# Nanobody design against an alphaproteobacterial glyoxalase

The target is a protein from Alphaproteobacteria annotated as a glyoxalase. The site is a stretch of strands and loops near the C-terminal end of its sequence, with a helix alongside. The binder is a 121-residue nanobody (VHH). Every structure and every effect on binding described here is a computational prediction, not a measurement.

Target sequence: MPPPHPSYGSQGQTQKEQDMTDQTPVQPAAKVLGGLTPYLQLDGAFKAAEFYKKAFGAEQVFAYPPDEKGRTMHIHLYVNGSTLMLGDAYPEHGHPHKDAQGYTLQLHLQDDTIETWWQRAIDAGCEEVVPLQVMFWGDRWGQVRDPFGVAWAMNAPVK

Starting nanobody: QVQLVESGGGLVQAGGSLRLSCTASGYTPGIAEMAWYRQAPGKERELVAAITTDGKTRYADSVKGRFTISRDNTKNTVSLQMDSLKPEDTAVYYCNALLVYGPGSDPEDFWGQGTQVTVSS

Predicted structure:
Amino acid sequence: MPPPHPSYGSQGQTQKEQDMTDQTPVQPAAKVLGGLTPYLQLDGAFKAAEFYKKAFGAEQVFAYPPDEKGRTMHIHLYVNGSTLMLGDAYPEHGHPHKDAQGYTLQLHLQDDTIETWWQRAIDAGCEEVVPLQVMFWGDRWGQVRDPFGVAWAMNAPVK
Amino acid sequence: QVQLVESGGGLVQAGGSLRLSCTASGYTPGIAEMAWYRQAPGKERELVAAITTDGKTRYADSVKGRFTISRDNTKNTVSLQMDSLKPEDTAVYYCNALLVYGPGSDPEDFWGQGTQVTVSS
């Protein structure tokens, strides 16, 4: 299984040869925003992308079409001015899904907007893990967990 | 790590009051929230009340208007004033502290031993 890359032009193959729905062309590659991109392996990547649109205002700029099980190798989103990438686990290749651990995705926001972002995430279905508040290091910060097991933090300097 | 020491449980008649107290020691600057949970026999542990370091509170619906959580940050003490007690408030009450070691770390819960509250008719 080849890994997806920022240049999506000639990459990717699908096993879904008889799908009469128009398939997304792989060229030219969608623009990647930022010099470092989180790449999430999720169970239900298309459902996660729809959730991130609702929770974090994500914009989907590209996705490989779904396979017969509704999975995809690659979805490219913009979130808060940066690129986020995701794809499904493929356990038949010996790589079962593993829950996120050892990292948190942090959204850097403004003090006058962070409450709106926070409430949108909660309303969309994120679980509050640490309530949004001014923390001992001086910033307004909180942590949520999304329905796909990913930890997200929001941080803003206090004005 | 944080150690939590609870006090204030006991037996009280319905309509009475109790005040629970919990003092935290250890790495207390990282405490983001302190809370009281309770567990009645045969039931799952449930949140009763919580308070953040900056004083924001939340309560289970079953205790709103009857219980008041408060926090003394200089003594790292959280208290639960329980008024108008009912027999269904009978449970073991546990103090909880939610620690954040830094913005990139997973938060960690610490628990006290629990203190029994029994409300008789």

Residues are numbered sequentially along each chain, without an antibody numbering scheme. At the start, binder A32 in CDR1 and T53 in CDR2 make backbone hydrogen bonds with target Q133. In CDR3, V100 lies against target V130, M135, W137 and W141, P103 meets the same tryptophans, and P107 covers target V129, V130 and Q143.

All swaps are in the binder. Each mutant is made from and compared with the parent, meaning the best design up to that point.

## CDR2 and the CDR3 loop

T53R is expected to enhance affinity. The arginine keeps the backbone hydrogen bond to target Q133 and also lies against target F136, which threonine does not. Its long side chain probably helps by reaching the aromatic ring, a good partner for both its aliphatic stem and its flat, charged tip. This mutant becomes the parent.

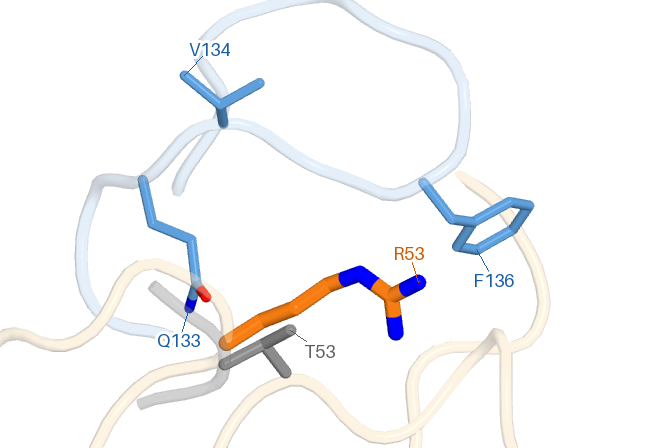
T53R beside target Q133, V134 and F136, with the old side chain in gray, the new one in orange and target residues in blue. Dashes in these pictures mark polar contacts in a single prediction; the description keeps to bonds found in a majority of the models.

With D106P, predicted affinity is about the same. Neither residue at this CDR3 position has a lasting contact with the target. Elsewhere, the parent's salt bridge from binder K56 to target E115 disappears, apparently at little cost. The swap is not kept.

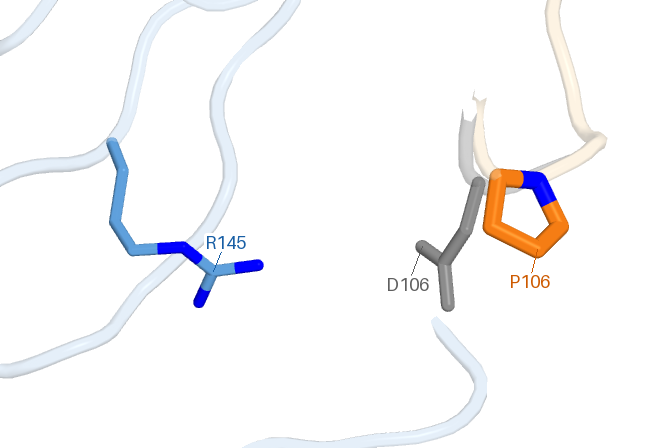
D106P, shown with target R145.

Y101F also leaves predicted affinity essentially unchanged. Both rings only graze target F136, so the tyrosine hydroxyl seems to contribute little. The bridge from binder K56 to target E115 again drops out, and the parent stays as it is.

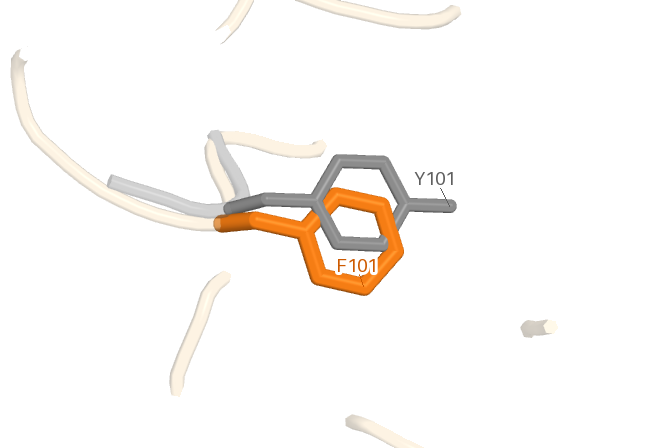
Y101F, with no target residue near enough to be drawn.

## Around target Q133 and M135

P29L/L98M/V100I makes no appreciable difference to predicted affinity. Binder L29 sits more fully against target F136 than proline does, M98 adds target P131 to the existing V130 contact, and I100 keeps the same partners as valine. Binder R53 gains target M135, while D54 meets target V134 and forms a salt bridge with target R140.

Against that, the hydrogen bonds from binder A32 to target Q133 and from binder K56 to the target L132 backbone are lost, as is the contact of binder T52 with target P131. Gains and losses may simply cancel, and the mutant is set aside.

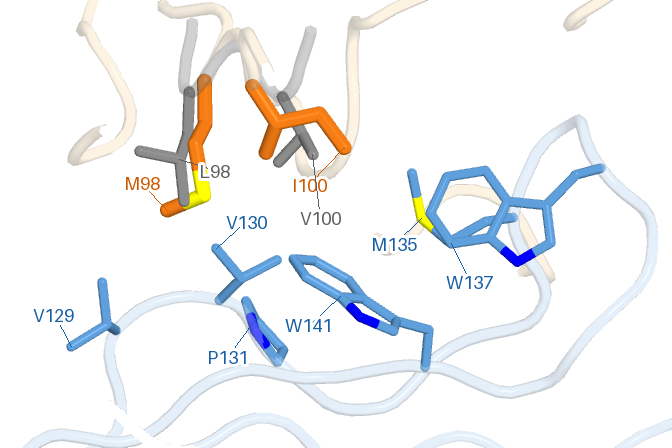
V100I and L98M among target V129, V130, P131, M135, W137 and W141.

Predicted affinity decreases sharply with P29W/A32Y/R53T. Binder W29 rests on target F136, and Y32 extends beyond target M135 to V130 and P131. T53 gives up target F136 for another hydrogen bond to Q133. Meanwhile binder E33 leaves target P131, T52 leaves target Q133, and D54 loses its hydrogen bond to the target V134 backbone. The large rings may be displacing their neighbors, though no one swap can be blamed. None is retained.

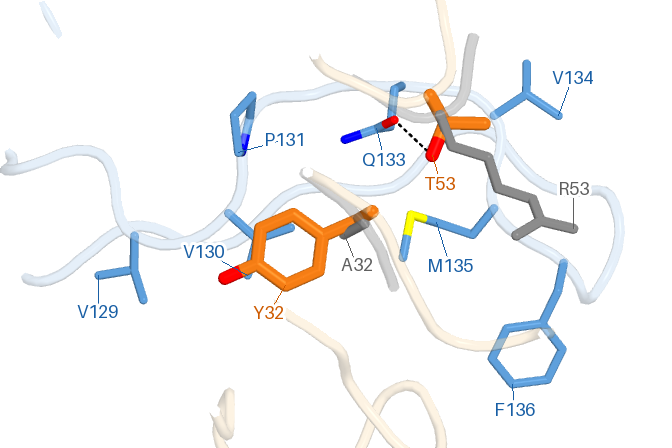
A32Y and R53T with target V129, V130, P131 and Q133 through F136.

G30S/A32Q/S105V is expected to reduce affinity and is discarded. Binder S30 brushes target F136 as glycine does, and Q32 keeps alanine's contacts with target Q133 and M135. V105 loses serine's faint contact with target Q143, and nearby binder P107 also comes away from Q143. Loosening at that end of CDR3 or extra bulk at position 32 could be responsible.

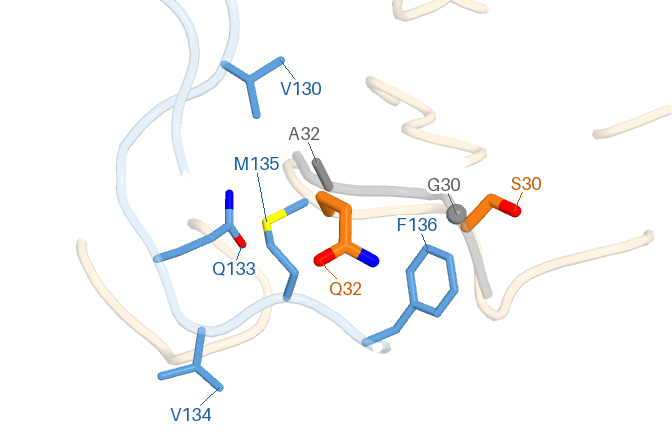
A32Q and G30S near target V130 and Q133 through F136.

For A32P/E33A/R53T, predicted affinity holds roughly level. Binder P32 keeps the Q133 backbone hydrogen bond and M135 contact on the target and adds V130, whereas A33 no longer reaches target P131. T53 again trades target F136 for a hydrogen bond to Q133, and binder P29 settles against F136. Binder T52 and D54 lose their contacts with target Q133, and D54 its bond to target V134.

The parent is unchanged. Because R53T appears here without a net penalty, it is unlikely to explain the whole drop in P29W/A32Y/R53T.

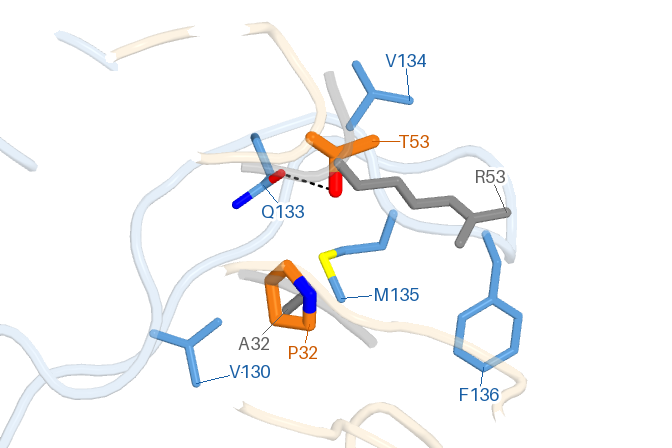
A32P and R53T beside target V130 and Q133 through F136.

A32L alone is expected to reduce affinity greatly. Alanine lies against target M135 while making its backbone hydrogen bond to Q133, but with leucine the complex can no longer be modelled reliably. The likely reason is lack of room. That fits the series, in which compact proline is tolerated while glutamine and tyrosine both appear in mutants with lower predicted affinity. Alanine stays.

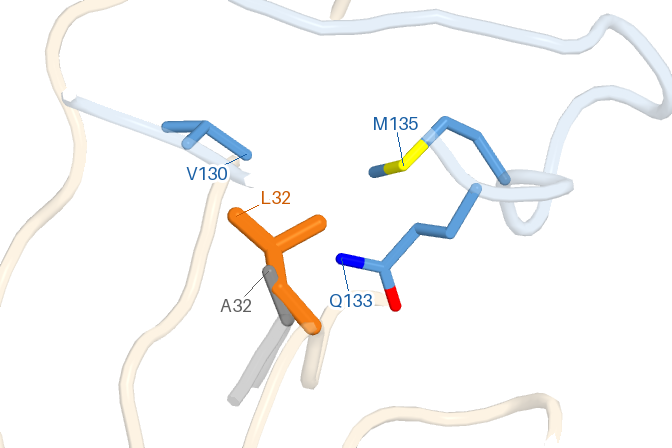
A32L with target V130, Q133 and M135.

## The tryptophan patch and the CDR2 edge

V100D causes a large decrease in predicted affinity. Valine fits among target V130, M135, W137 and W141, and with aspartate the nanobody has no dependable modelled placement. Burying a carboxylate in this hydrophobic patch would strip away its water without offering a countercharge, which probably accounts for the result. Valine is retained.

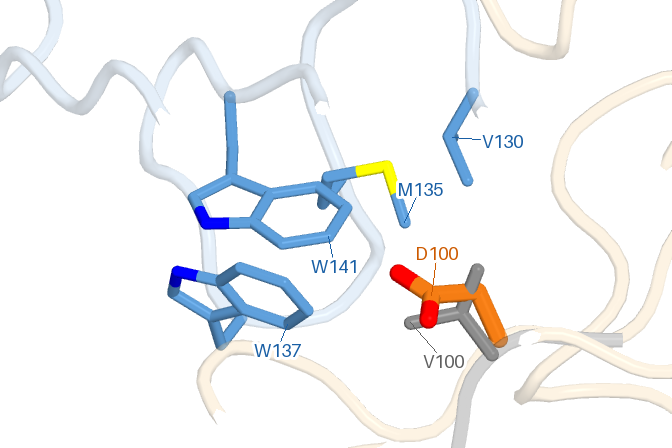
V100D amid target V130, M135, W137 and W141.

Predicted affinity decreases with R53N/K56G/D106G. Binder N53 keeps the backbone hydrogen bond to target Q133 but misses F136. G56 loses both the salt bridge to target E115 and the hydrogen bond to the target L132 backbone. Position 106 remains out of contact.

Binder P29 gains target F136, but T52, D54 and P107 lose their holds on target Q133, V134 and Q143, respectively. Shortening both long CDR2 side chains is a plausible cause, although the swaps are not separated. The mutant is dropped.

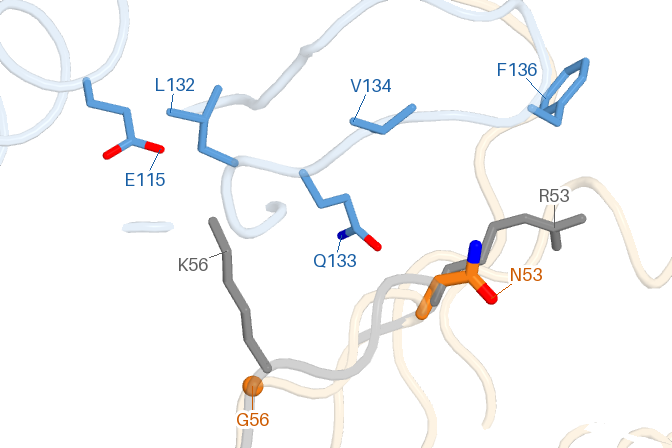
R53N and K56G with target E115, L132, Q133, V134 and F136.

V100M/G102L/P107V is also expected to reduce affinity. Binder M100 keeps target M135 and the tryptophans but loses V130, and L102 lacks glycine's light touch on target W137. V107 only skims target V129 and V130 and leaves Q143. Binder D54 gains a salt bridge to target R140, while A32 loses its hydrogen bond to target Q133. Hydrophobicity alone seems insufficient here, and the shapes of valine and proline may matter. The parent stands.

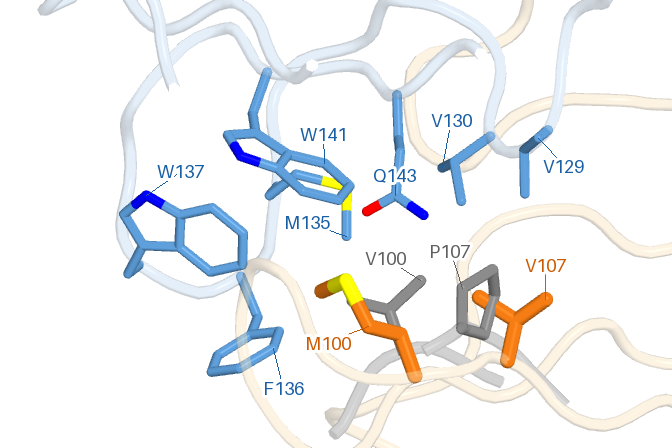
V100M and P107V with target V129, V130, M135, F136, W137, W141 and Q143.

## The target F136 and W137 loop

With P29R/Y101R/G102S, predicted affinity increases. Binder R29 lies against target F136, which proline only grazes. R101 and S102 remain marginal to target F136 and W137, like the residues they replace. The closer contact at position 29 may help, but leucine and tryptophan make it too in mutants that show no gain, so the added positive charge or a change in the loop could also matter. All three swaps pass into the new parent.

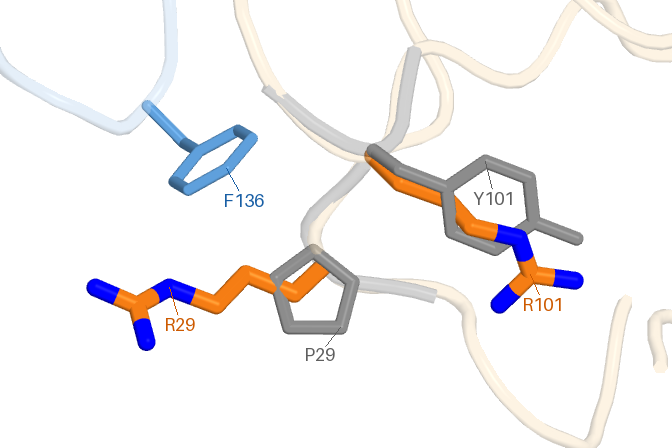
P29R and Y101R near target F136.

G30I/T52V/P103D is expected to reduce affinity severely. In the parent, binder G30 is at the fringe of target F136, T52 rests on target P131 and Q133, and P103 lies on target W137 and W141. The mutant gives no trustworthy complex to compare. Aspartate beside the tryptophans echoes V100D, but replacing a flexible glycine or removing the threonine hydroxyl could contribute as well. None of these swaps is kept.

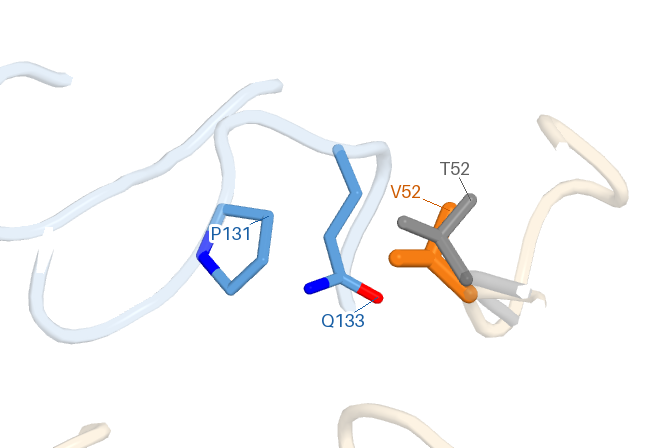
T52V beside target P131 and Q133.

## The target E128 to P131 segment and CDR3

Predicted affinity increases with E33V/E108K/D109K. Binder V33 keeps the contact with target P131, offering a nonpolar side chain to a nonpolar ring. Positions 108 and 109 have no persistent target contact before or after. Elsewhere, binder R58 gains a salt bridge to target E128.

Removing three acids and adding two lysines makes the nanobody considerably more positive, which may suit a site bordered by target E115 and E128. Credit cannot be divided among the swaps, and all three are carried forward.

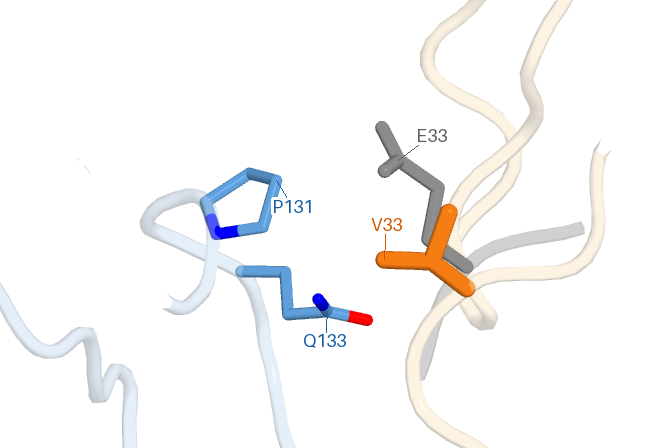
E33V next to target P131 and Q133.

R29L/R101F/P107Y is expected to reduce affinity and is not adopted. Binder L29 still lies on target F136, and F101 is as peripheral as arginine. Y107 keeps only target V129, giving up V130 and Q143. As with P107V, replacing this proline accompanies a poorer fit, though the loss of two positive charges may also count.

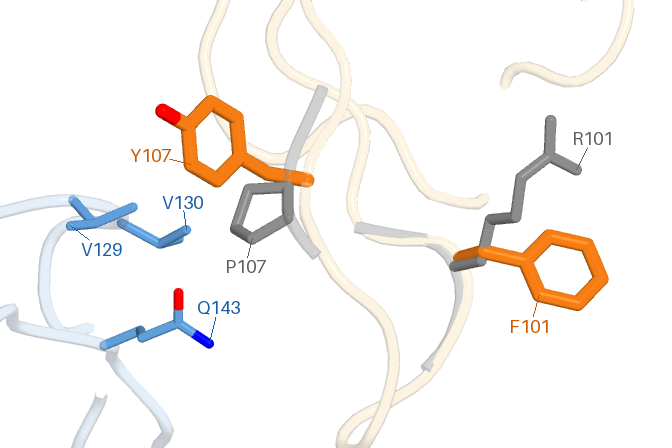
P107Y and R101F, shown with target V129, V130 and Q143.

P103A has little effect on predicted affinity. Alanine touches target W137 and W141 just as proline does, suggesting that a small nonpolar side chain suffices and the ring is dispensable. The parent keeps proline.

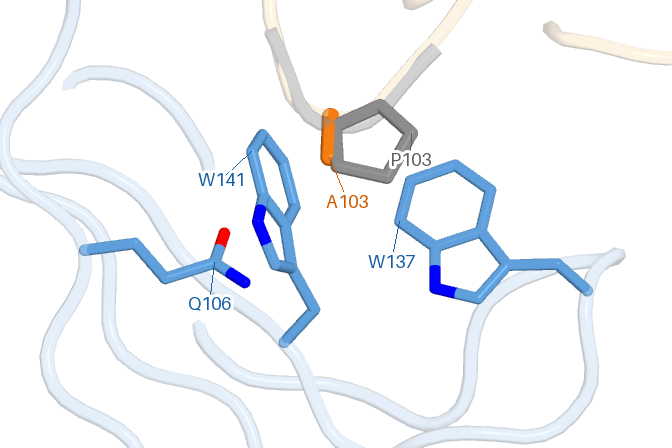
P103A near target Q106, W137 and W141.

With T52L/R58I/S105H, predicted affinity decreases. Binder L52 preserves the contacts with target P131 and Q133, but I58 loses both the salt bridge to target E128 and the contact with P131. H105 no longer brushes target Q143. Binder D54 also parts from target Q133 and V134, and K56 from target E115. The erosion of polar contacts across CDR2 probably underlies the decrease, whether it starts at position 52 or 58. The mutant is discarded.

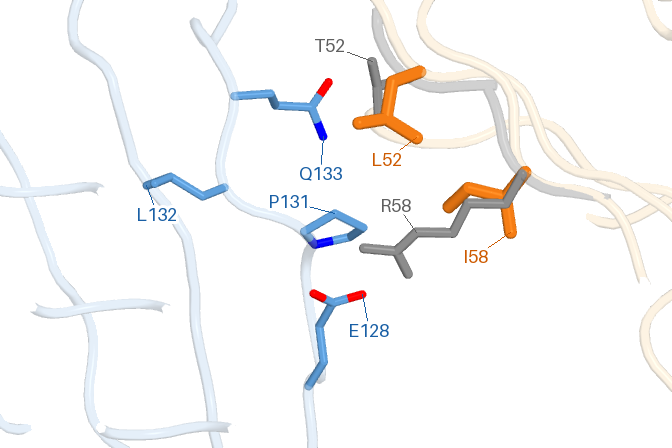
T52L and R58I with target E128, P131, L132 and Q133.

R101H leaves predicted affinity about where it is. Histidine, like arginine, makes only glancing contact with target F136. Together with Y101F, this suggests that position 101 is permissive and that its arginine is not the main source of the gain in P29R/Y101R/G102S. The parent is retained.

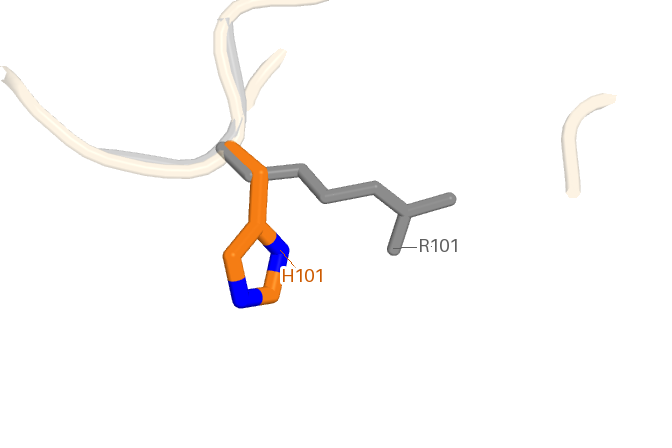
R101H, with no target residue close enough to be drawn.

## The whole interface

The best design is the parent produced by E33V/E108K/D109K. Relative to the start it carries P29R/E33V/T53R/Y101R/G102S/E108K/D109K. Its predicted affinity is far higher, and its interface is modelled with confidence.

Final nanobody: QVQLVESGGGLVQAGGSLRLSCTASGYTRGIAVMAWYRQAPGKERELVAAITRDGKTRYADSVKGRFTISRDNTKNTVSLQMDSLKPEDTAVYYCNALLVRSPGSDPKKFWGQGTQVTVSS

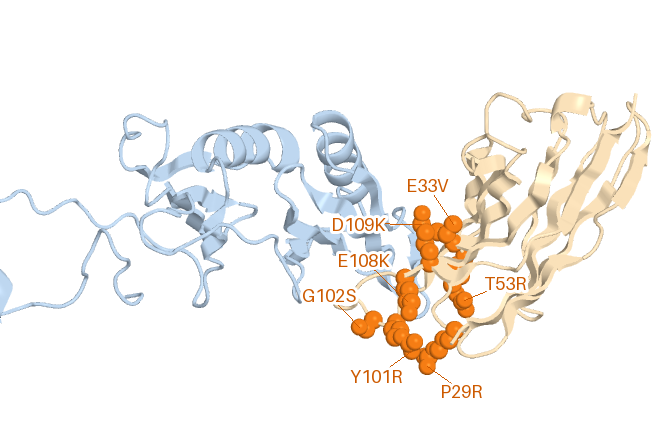
The final complex, with the target in pale blue, the binder in pale orange and side chains that differ from the start as orange spheres.

The predictions favor a closely fitted nonpolar center. Binder position 100 suits valine, or apparently isoleucine, against target V130, M135, W137 and W141, with L98 alongside on target V130. Position 103 takes proline or alanine on the tryptophans, and proline at 107 covers target V129, V130 and Q143 better than the alternatives tried. Position 32 needs a small residue where its backbone bonds to target Q133, and V33 and T52 sit on target P131.

Around that center, the predictions favor long, positively charged side chains. Binder R53 and R29 lie against target F136, R58 pairs with target E128, and K56 reaches target E115 and the L132 backbone, although its salt bridge seems expendable. Binder D54 adds a hydrogen bond to the target V134 backbone. Of the retained swaps, only T53R has its predicted benefit shown in isolation. Binder positions 101 and 106 appear tolerant.

The changes to avoid are bulk at binder position 32 and an acid against the target tryptophans. On the weaker evidence of combined swaps, the predictions also argue against replacing binder P107 or stripping CDR2 of its basic side chains.